# A nanobody on the proline-rich loop and strand of a TonB family protein

## The surface being covered

The target is a TonB family protein from Sphingomonas. The surface of interest is mostly a long loop, rich in proline and dotted with arginine and glycine, running beside a short strand that carries aromatic residues and a histidine. It is greasy ground with positive charge at its edges. The binder is a nanobody, which meets its target mainly through three loops, CDR1, CDR2 and CDR3.

Target sequence: MIAAFVTLLAAMQAQPASIATPPEIDSRPGRPLGVFPYPAEALRRRQEGTTVLSLHVSAKGRVTSCAVSQSSGADSLDQASCTFARTLRYRPARDASGNAVPAPTSFPMHWRLPPG

Starting binder sequence: QVQLVESGGGLVQAGGSLRLSCAASGFTFSNAAFWWYRQAPGKEREWVAAISGENGETWYADSVKGRFTISRDNAKNTVYLQMNSLKPEDTAVYYCNVLPLTGLGESNFYWGQGTQVTVSA

Folding the sequences together gives this model.
């Protein structure tokens, strides 16, 4: 009599890591970009405001995704905000054991027109 | 509160030189990156030069490379733009711009009021 094998595939759901230390911007890699920062269309249209970004930061401190959680009211400013945020470097989040873990973070980008 | 004050603009003949200054206050100067922008009459504002806060690395627009030098003096909280071999097409209002990075994970753009540079033929 060959015994029947019952295989139960359990849901492979890793519990989210507990974040003890949030990601922090690493000022060392914050070097400027060549063609940046105020979009020319926004300057011409005199658009300003705040874009709030929802970012995901990897365990290596890199921005892996960018979404606009609150629009500035101008698509060009919102798009430029994500372009800028992808150049940021972070010290990664850490769990209670001190291991680097991926984590979300918020990044407000305040667009103000030149004084005039 | 963040303030940027540009100075050193003026009238100069083609081939001449000027040194612009950007005096900064209200934030930690030594770790902030700075940009110079310019805007000619009837033209869009354009980037000219940048300097990082950490290692003082510099970048230039192609139109000014080899003629302009950006620098910083952390003791005086001042950024400079040395402009040599000036051409009439360098005529513009020059603006200093800073994006201080805070420990709270946000950024604000701050601009100075600008300084006029006029290069006569």
């Amino acid at each position: 009599m060959i015994a029947a094998f019952v295989t139960l595939l359990a849901a492979m759901q890793a519990q989210p890591a507990s974040i003890a230390t949030p990601p922090e911007i690493d000022s060392r890699p914050g070097r400027p970009l060549g063609v940046f920062p105020y979009p020319a269309e926004a300057l011409r249209r005199r658009q300003e405001g705040t874009t709030v970004l929802s970012l995901h930061v990897s365990a290596k401190g890199r921005v892996t995704s960018c979404a606009v959680s609150q629009s500035s009211g101008a698509d060009s400013l919102d798009q430029a905000s994500c372009t800028f945020a992808r150049t940021l470097r972070y010290r990664p989040a850490r769990d209670a054991s001190g291991n680097a873990v991926p984590a979300p973070t918020s990044f407000p980008m305040h667009w103000r027109l030149p004084p005039g | 509160q963040v303030q940027l004050v540009e100075s050193g603009g003026g009238l100069v003949q083609a081939g001449g030189s000027l040194r612009l200054s950007c005096a900064a206050s209200g934030f930690t100067f030594s770790n902030a990156a700075f940009w110079w922008y310019r805007q000619a009459p009837g033209k869009e504002r354009e980037w000219v030069a940048a300097i990082s806060g950490e290692n003082g690395e510099t970048w230039y627009a192609d139109s000014v490379k080899g003629r302009f030098t950006i620098s910083r003096d952390n003791a005086k909280n001042t950024v400079y733009l040395q402009m040599n071999s000036l051409k009439p097409e360098d005529t513009a209002v020059y603006y200093c711009n800073v994006l201080p990075l805070t420990g709270l994970g946000e950024s604000n753009f701050y601009w100075g009021q600008g300084t006029q540079v006029t290069v006569s033929a």

Residues are counted straight along each chain, not by an antibody numbering scheme. On the target, the loop spans roughly Ile25 to Tyr38 and the strand Ser106 to Trp111, with Leu43, Arg44, Phe84 and Leu88 nearby and Arg112 to Pro114 just beyond the strand. Poses and outcomes alike are computed, not measured, and real binding may differ. The model does not settle on a trustworthy pose for the starting design, so its contacts cannot be described. Each candidate is compared with the best design so far, and its replacement is carried forward only if it is predicted to do better.

## CDR3 and the outer part of CDR2

The first candidate changes leucine 101 to serine in the binder's CDR3. With no reliable pose, the leucine's neighbors are unknown. Binding verdict, as predicted: worsened, so the leucine stays. The new pose is no clearer. Losing an oily side chain for a small polar one may be the cause, but no contacts are available to support that.

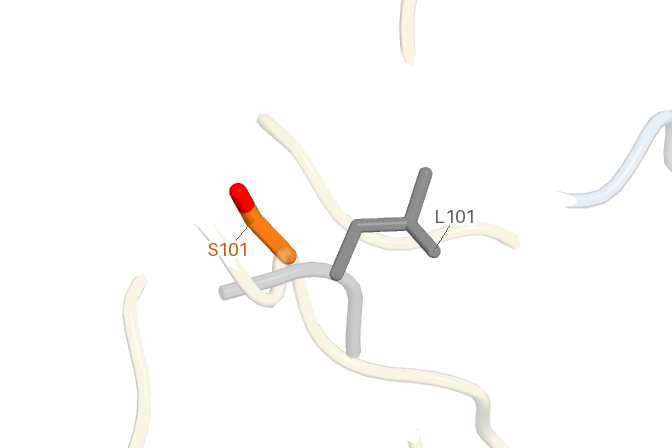
Leucine 101 to serine in the binder, old side chain gray and new one orange, with the old binder laid onto the new pose and no target residue (these would be blue) close enough to be drawn. Only one of the repeated predictions is pictured each time, with dashes for its possible hydrogen bonds; a bond that most other predictions lack is treated as absent in the text.

Next, leucine 99 to tyrosine, also in CDR3, again starting from a residue whose contacts are unknown. Versus the best design so far, this variant is probably an equally good binder, and it is not carried forward. The pose remains uncertain, so the contacts give no explanation.

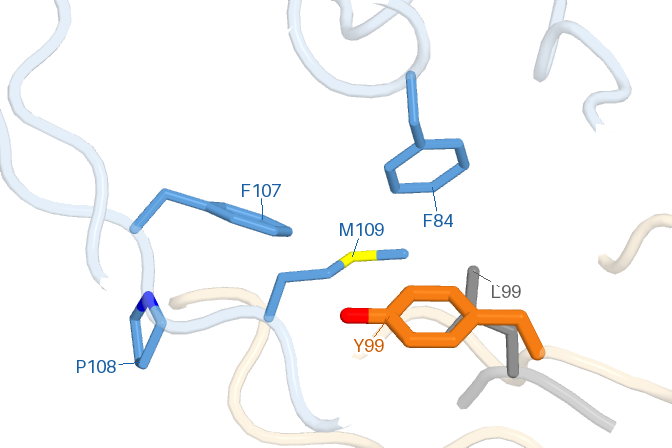
Leucine 99 to tyrosine in the binder, with target residues Phe84, Phe107, Pro108 and Met109.

The binder is then altered by glutamate 57 to aspartate in CDR2, where the old contacts are equally unclear. Its predicted grip on the target is kept about as it was, and the glutamate stays. Both side chains are negatively charged and differ only in length, which may be why little changes.

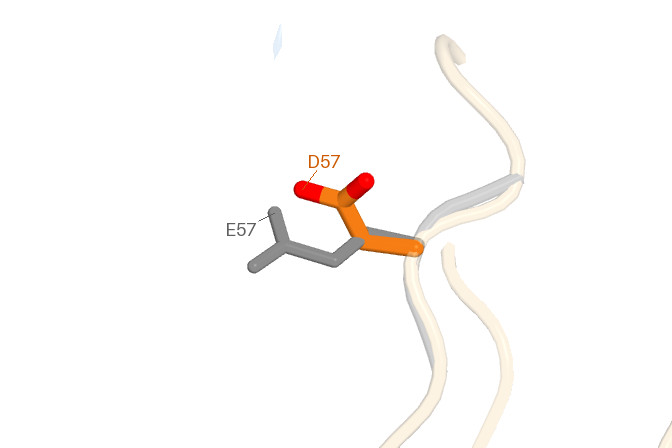
Glutamate 57 to aspartate in the binder, with the old binder laid onto the new pose and no target residue close enough to be drawn.

## CDR3 beside the target strand

Serine 107 to alanine moves to the far end of CDR3. The serine's contacts are unknown too. Predicted binding verdict: improved, and alanine 107 is carried forward. The model now gives a pose it trusts. In it, the binder's Ala107 sits against the target's Phe107, while its backbone hydrogen-bonds with the backbones of Pro108 and His110. Shedding a polar hydroxyl beside an aromatic ring plausibly helps.

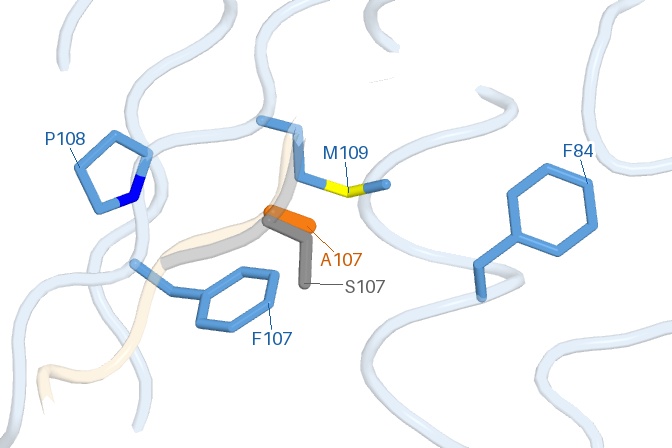
Serine 107 to alanine in the binder, with target residues Phe84, Phe107, Pro108 and Met109.

One position along, asparagine 108 to serine replaces a side chain that lies against the target's His110. Versus the best design so far, this variant is probably the stronger binder, and serine 108 is carried forward. The serine keeps the contact with His110 and adds a hydrogen bond to Arg112, while the binder's Phe109 now also reaches the target's Tyr38. The smaller side chain may simply fit better here.

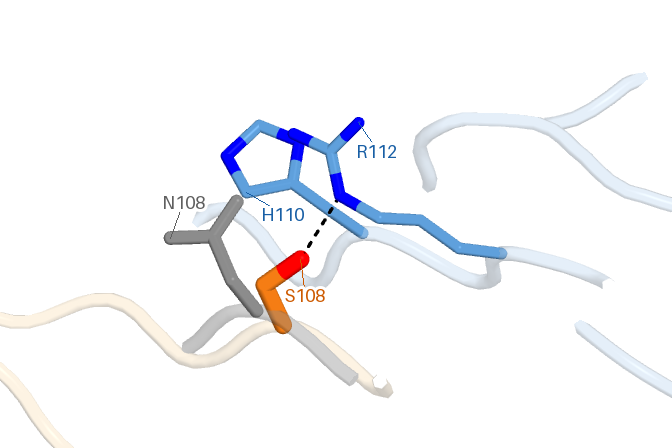
Asparagine 108 to serine in the binder, with target residues His110 and Arg112.

Glutamate 106 to aspartate comes next. The glutamate rests on the target's Pro108 and hydrogen-bonds to His110. The predicted grip is much the same, and the glutamate stays. Aspartate keeps both interactions and also leans on His110; the retained acid probably accounts for the even result.

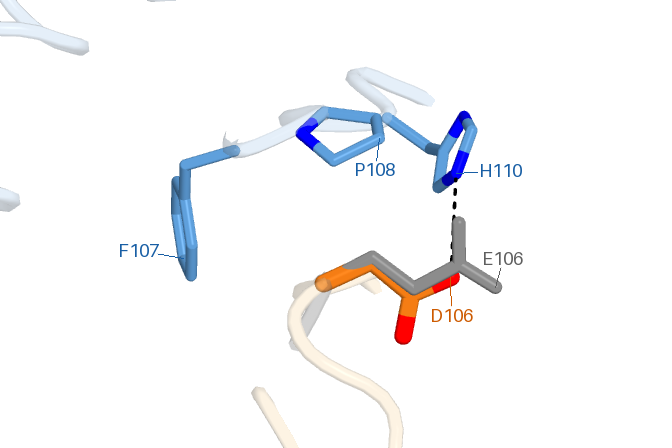
Glutamate 106 to aspartate in the binder, with target residues Phe107, Pro108 and His110.

## CDR2 at the arginine and proline loop, then back to CDR3

In CDR2, the replacement is glutamate 54 to aspartate. The glutamate lies along the target's Arg31. Predicted binding verdict: steady, with no change carried forward. The shorter aspartate touches Pro29 instead. The negative charge survives near a positively charged stretch, which may offset the change of neighbor.

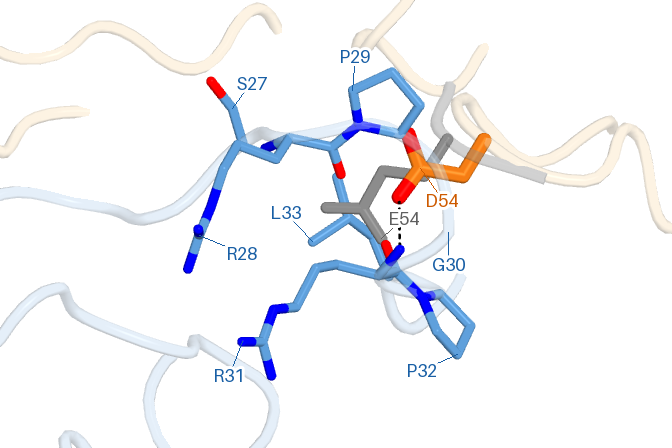
Glutamate 54 to aspartate in the binder, with target residues Ser27, Arg28, Pro29, Gly30, Arg31, Pro32 and Leu33.

Serine 108 to alanine returns to CDR3, where the serine contacts His110 and hydrogen-bonds to Arg112. Versus the best design so far, the alanine variant is probably an equally good binder, and the serine stays. Alanine still meets His110 but loses the hydrogen bond, while the binder's Leu101 gains contact with the target's Phe107. That hydrogen bond therefore seems to matter less than keeping the side chain small.

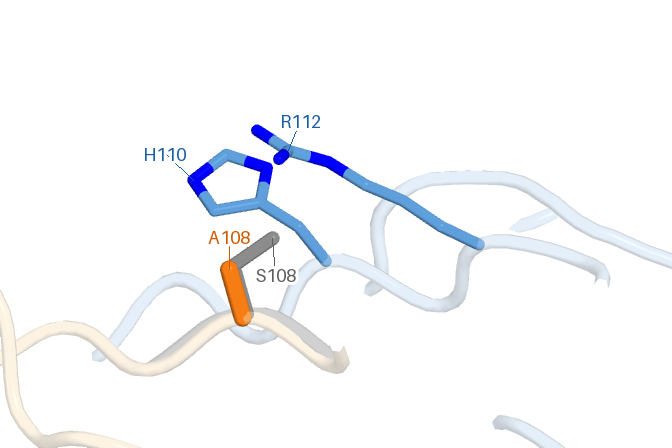
Serine 108 to alanine in the binder, with target residues His110 and Arg112.

## CDR1 and the floor of CDR2

Tryptophan 35 to valine alters CDR1, where the large aromatic ring covers the target's Phe36 and Pro37. The grip on the target is predicted to be greatly tightened, and valine 35 is carried forward. Valine itself makes only slight contact, with the target's Val35. Around it, however, the backbones of the binder's Asn31 and Gly53 both hydrogen-bond with the backbone of Leu33, and Ala33 meets Val35. Phe109 gives up its contact with Met109. A likely reading is that removing bulk lets CDR1 and CDR2 sit closer to the target loop.

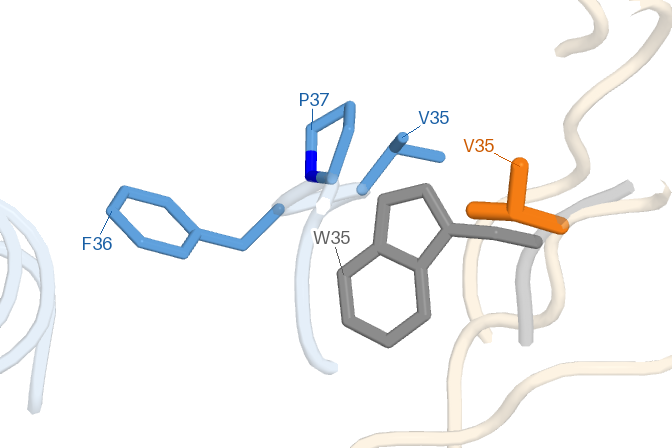
Tryptophan 35 to valine in the binder, with target residues Val35, Phe36 and Pro37.

Alanine 50 to proline changes the base of CDR2, where the alanine touches the target's Val35. Predicted binding verdict: about even, so the alanine stays. Proline makes the same contact, and both side chains are small and nonpolar, consistent with the result.

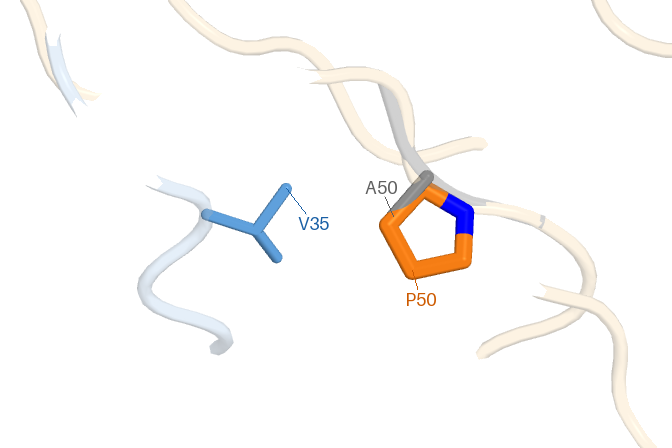
Alanine 50 to proline in the binder, with target residue Val35.

## The length of CDR3

Threonine 102 to arginine alters a residue with no lasting contact to the target. Versus the best design so far, this variant is probably an equally good binder, and the threonine stays. The arginine finds no lasting partner either. Nearby, the backbone of the binder's Leu104 gains a hydrogen bond with that of Ile25, while Leu101 loses Phe107. A side chain that does not engage the target would be expected to matter little.

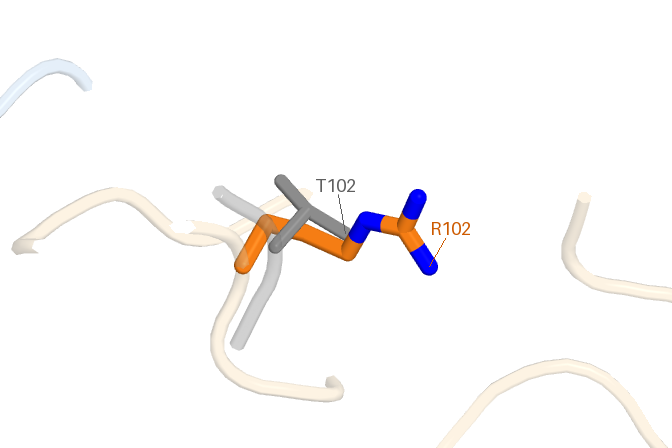
Threonine 102 to arginine in the binder, with no target residue close enough to be drawn.

Serine 108 to asparagine revisits the neighbor of His110 and Arg112, now with valine 35 in place. The predicted grip is greatly loosened, and the serine stays. Asparagine still touches His110 but has no hydrogen bond to Arg112. Since alanine lacks that bond too without a predicted loss, asparagine's greater size is the likelier problem.

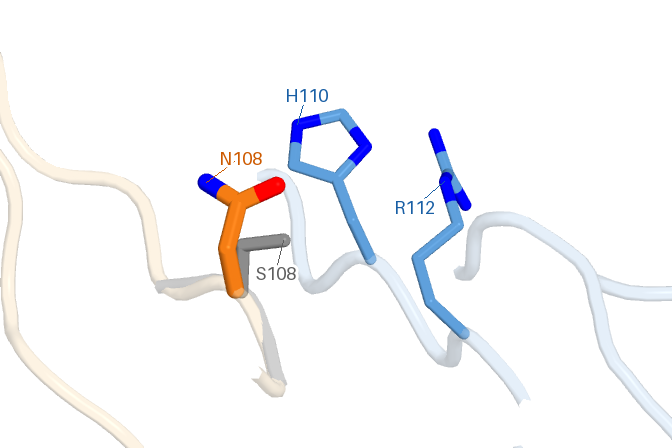
Serine 108 to asparagine in the binder, with target residues His110 and Arg112.

Tyrosine 110 to glutamine acts at the end of CDR3, where the tyrosine ring lies on the target's Arg112. Predicted binding verdict: far worse, and the tyrosine stays. Glutamine hardly meets Arg112. Losing a broad aromatic face beside a positive charge is a plausible cause.

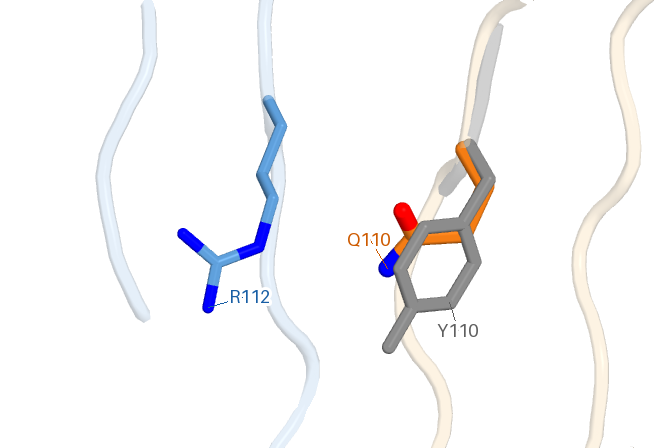
Tyrosine 110 to glutamine in the binder, with target residue Arg112.

Leucine 101 to tryptophan tests a residue now seen nestled among the target's Ile25, Leu33, Phe84, Leu88 and Phe107. Versus the best design so far, this variant is probably a much weaker binder, and the leucine stays. Tryptophan keeps Ile25 and Leu33 and adds Ser27, but loses the other three. It is probably too large for this greasy site.

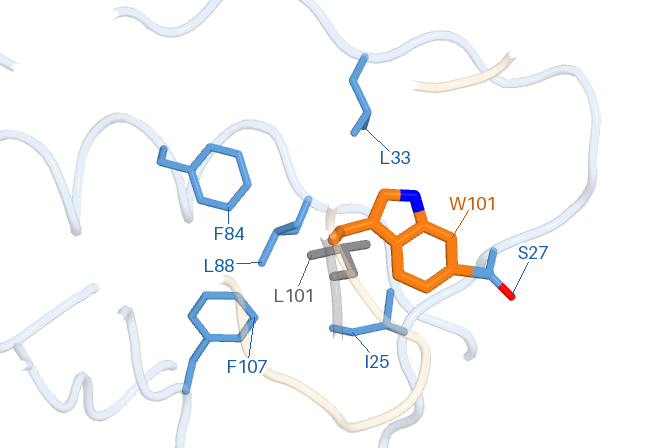
Leucine 101 to tryptophan in the binder, with target residues Ile25, Ser27, Leu33, Phe84, Leu88 and Phe107.

Leucine 104 to isoleucine changes a side chain without a lasting target contact. The grip is predicted to be loosened, and the leucine stays. Isoleucine has no lasting contact either, so the contacts do not explain the loss.

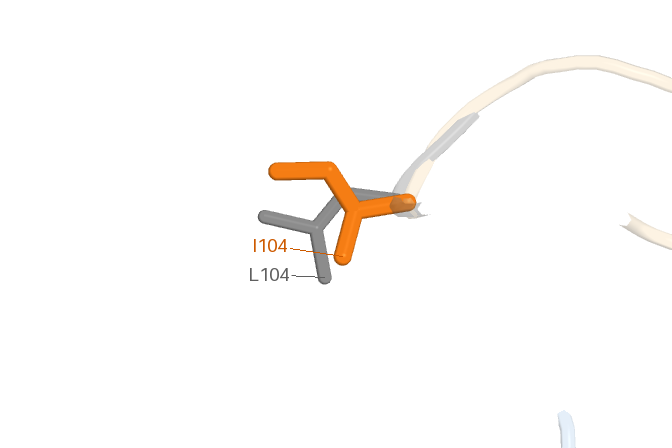
Leucine 104 to isoleucine in the binder, with no target residue close enough to be drawn.

## CDR2 over the glycine turn

Serine 52 to isoleucine alters a CDR2 residue that only grazes the target's Leu33, Gly34 and Val35. Predicted binding verdict: much worsened, and the serine stays. Isoleucine presses on Gly34, while the backbone hydrogen bonds from Asn31 and Gly53 to Leu33 disappear, as does Ala33's contact with Val35. The added bulk probably holds the loops away.

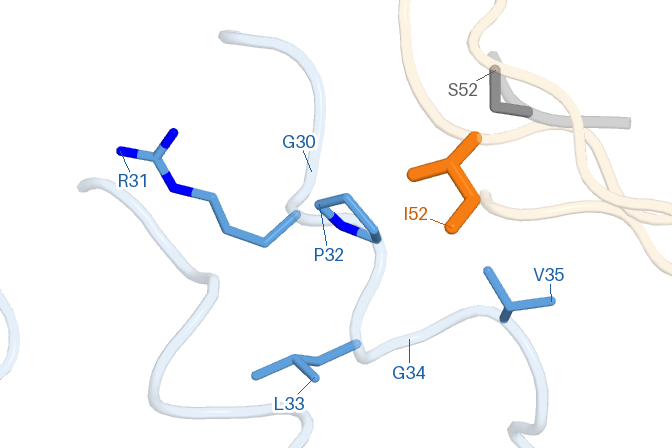
Serine 52 to isoleucine in the binder, with target residues Gly30, Arg31, Pro32, Leu33, Gly34 and Val35.

## The best design overall

The best design carries alanine 107, serine 108 and valine 35, and is predicted to bind far better than the starting one.

Final binder sequence: QVQLVESGGGLVQAGGSLRLSCAASGFTFSNAAFVWYRQAPGKEREWVAAISGENGETWYADSVKGRFTISRDNAKNTVYLQMNSLKPEDTAVYYCNVLPLTGLGEASFYWGQGTQVTVSA

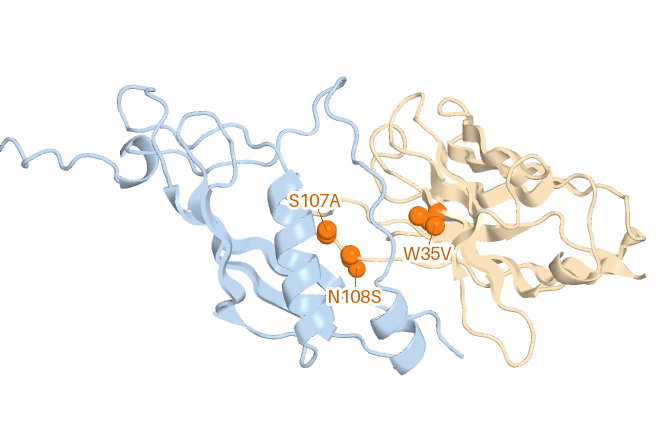
The whole final complex, target pale blue and binder pale orange, with the side chains that differ from the start shown as orange spheres.

## What this target wants from a binder

The predictions favor a close fit of CDR1 and CDR2 over the target's Leu33 to Val35. Small side chains suit this area: valine rather than tryptophan at 35, serine rather than isoleucine at 52, and alanine or proline at 50. Bulk here appears to cost backbone hydrogen bonds.

In CDR3, position 101 calls for a mid-sized oily side chain; leucine is favored over both serine and tryptophan. Alanine is favored over serine at 107, beside Phe107 of the target. Position 108 wants something small, serine or alanine, and not asparagine. Tyrosine 110 should keep its aromatic ring against Arg112, at least in preference to glutamine.

An acid at 106, near His110, and at 54, near the arginine and proline loop, looks suitable at either length, though no uncharged side chain is tried there. Leucine is preferred to isoleucine at 104 for reasons the contacts leave open. The model also places the binder's Tyr37 and Trp111 against the target's Tyr38 and Leu43; neither is varied, so their importance remains a guess.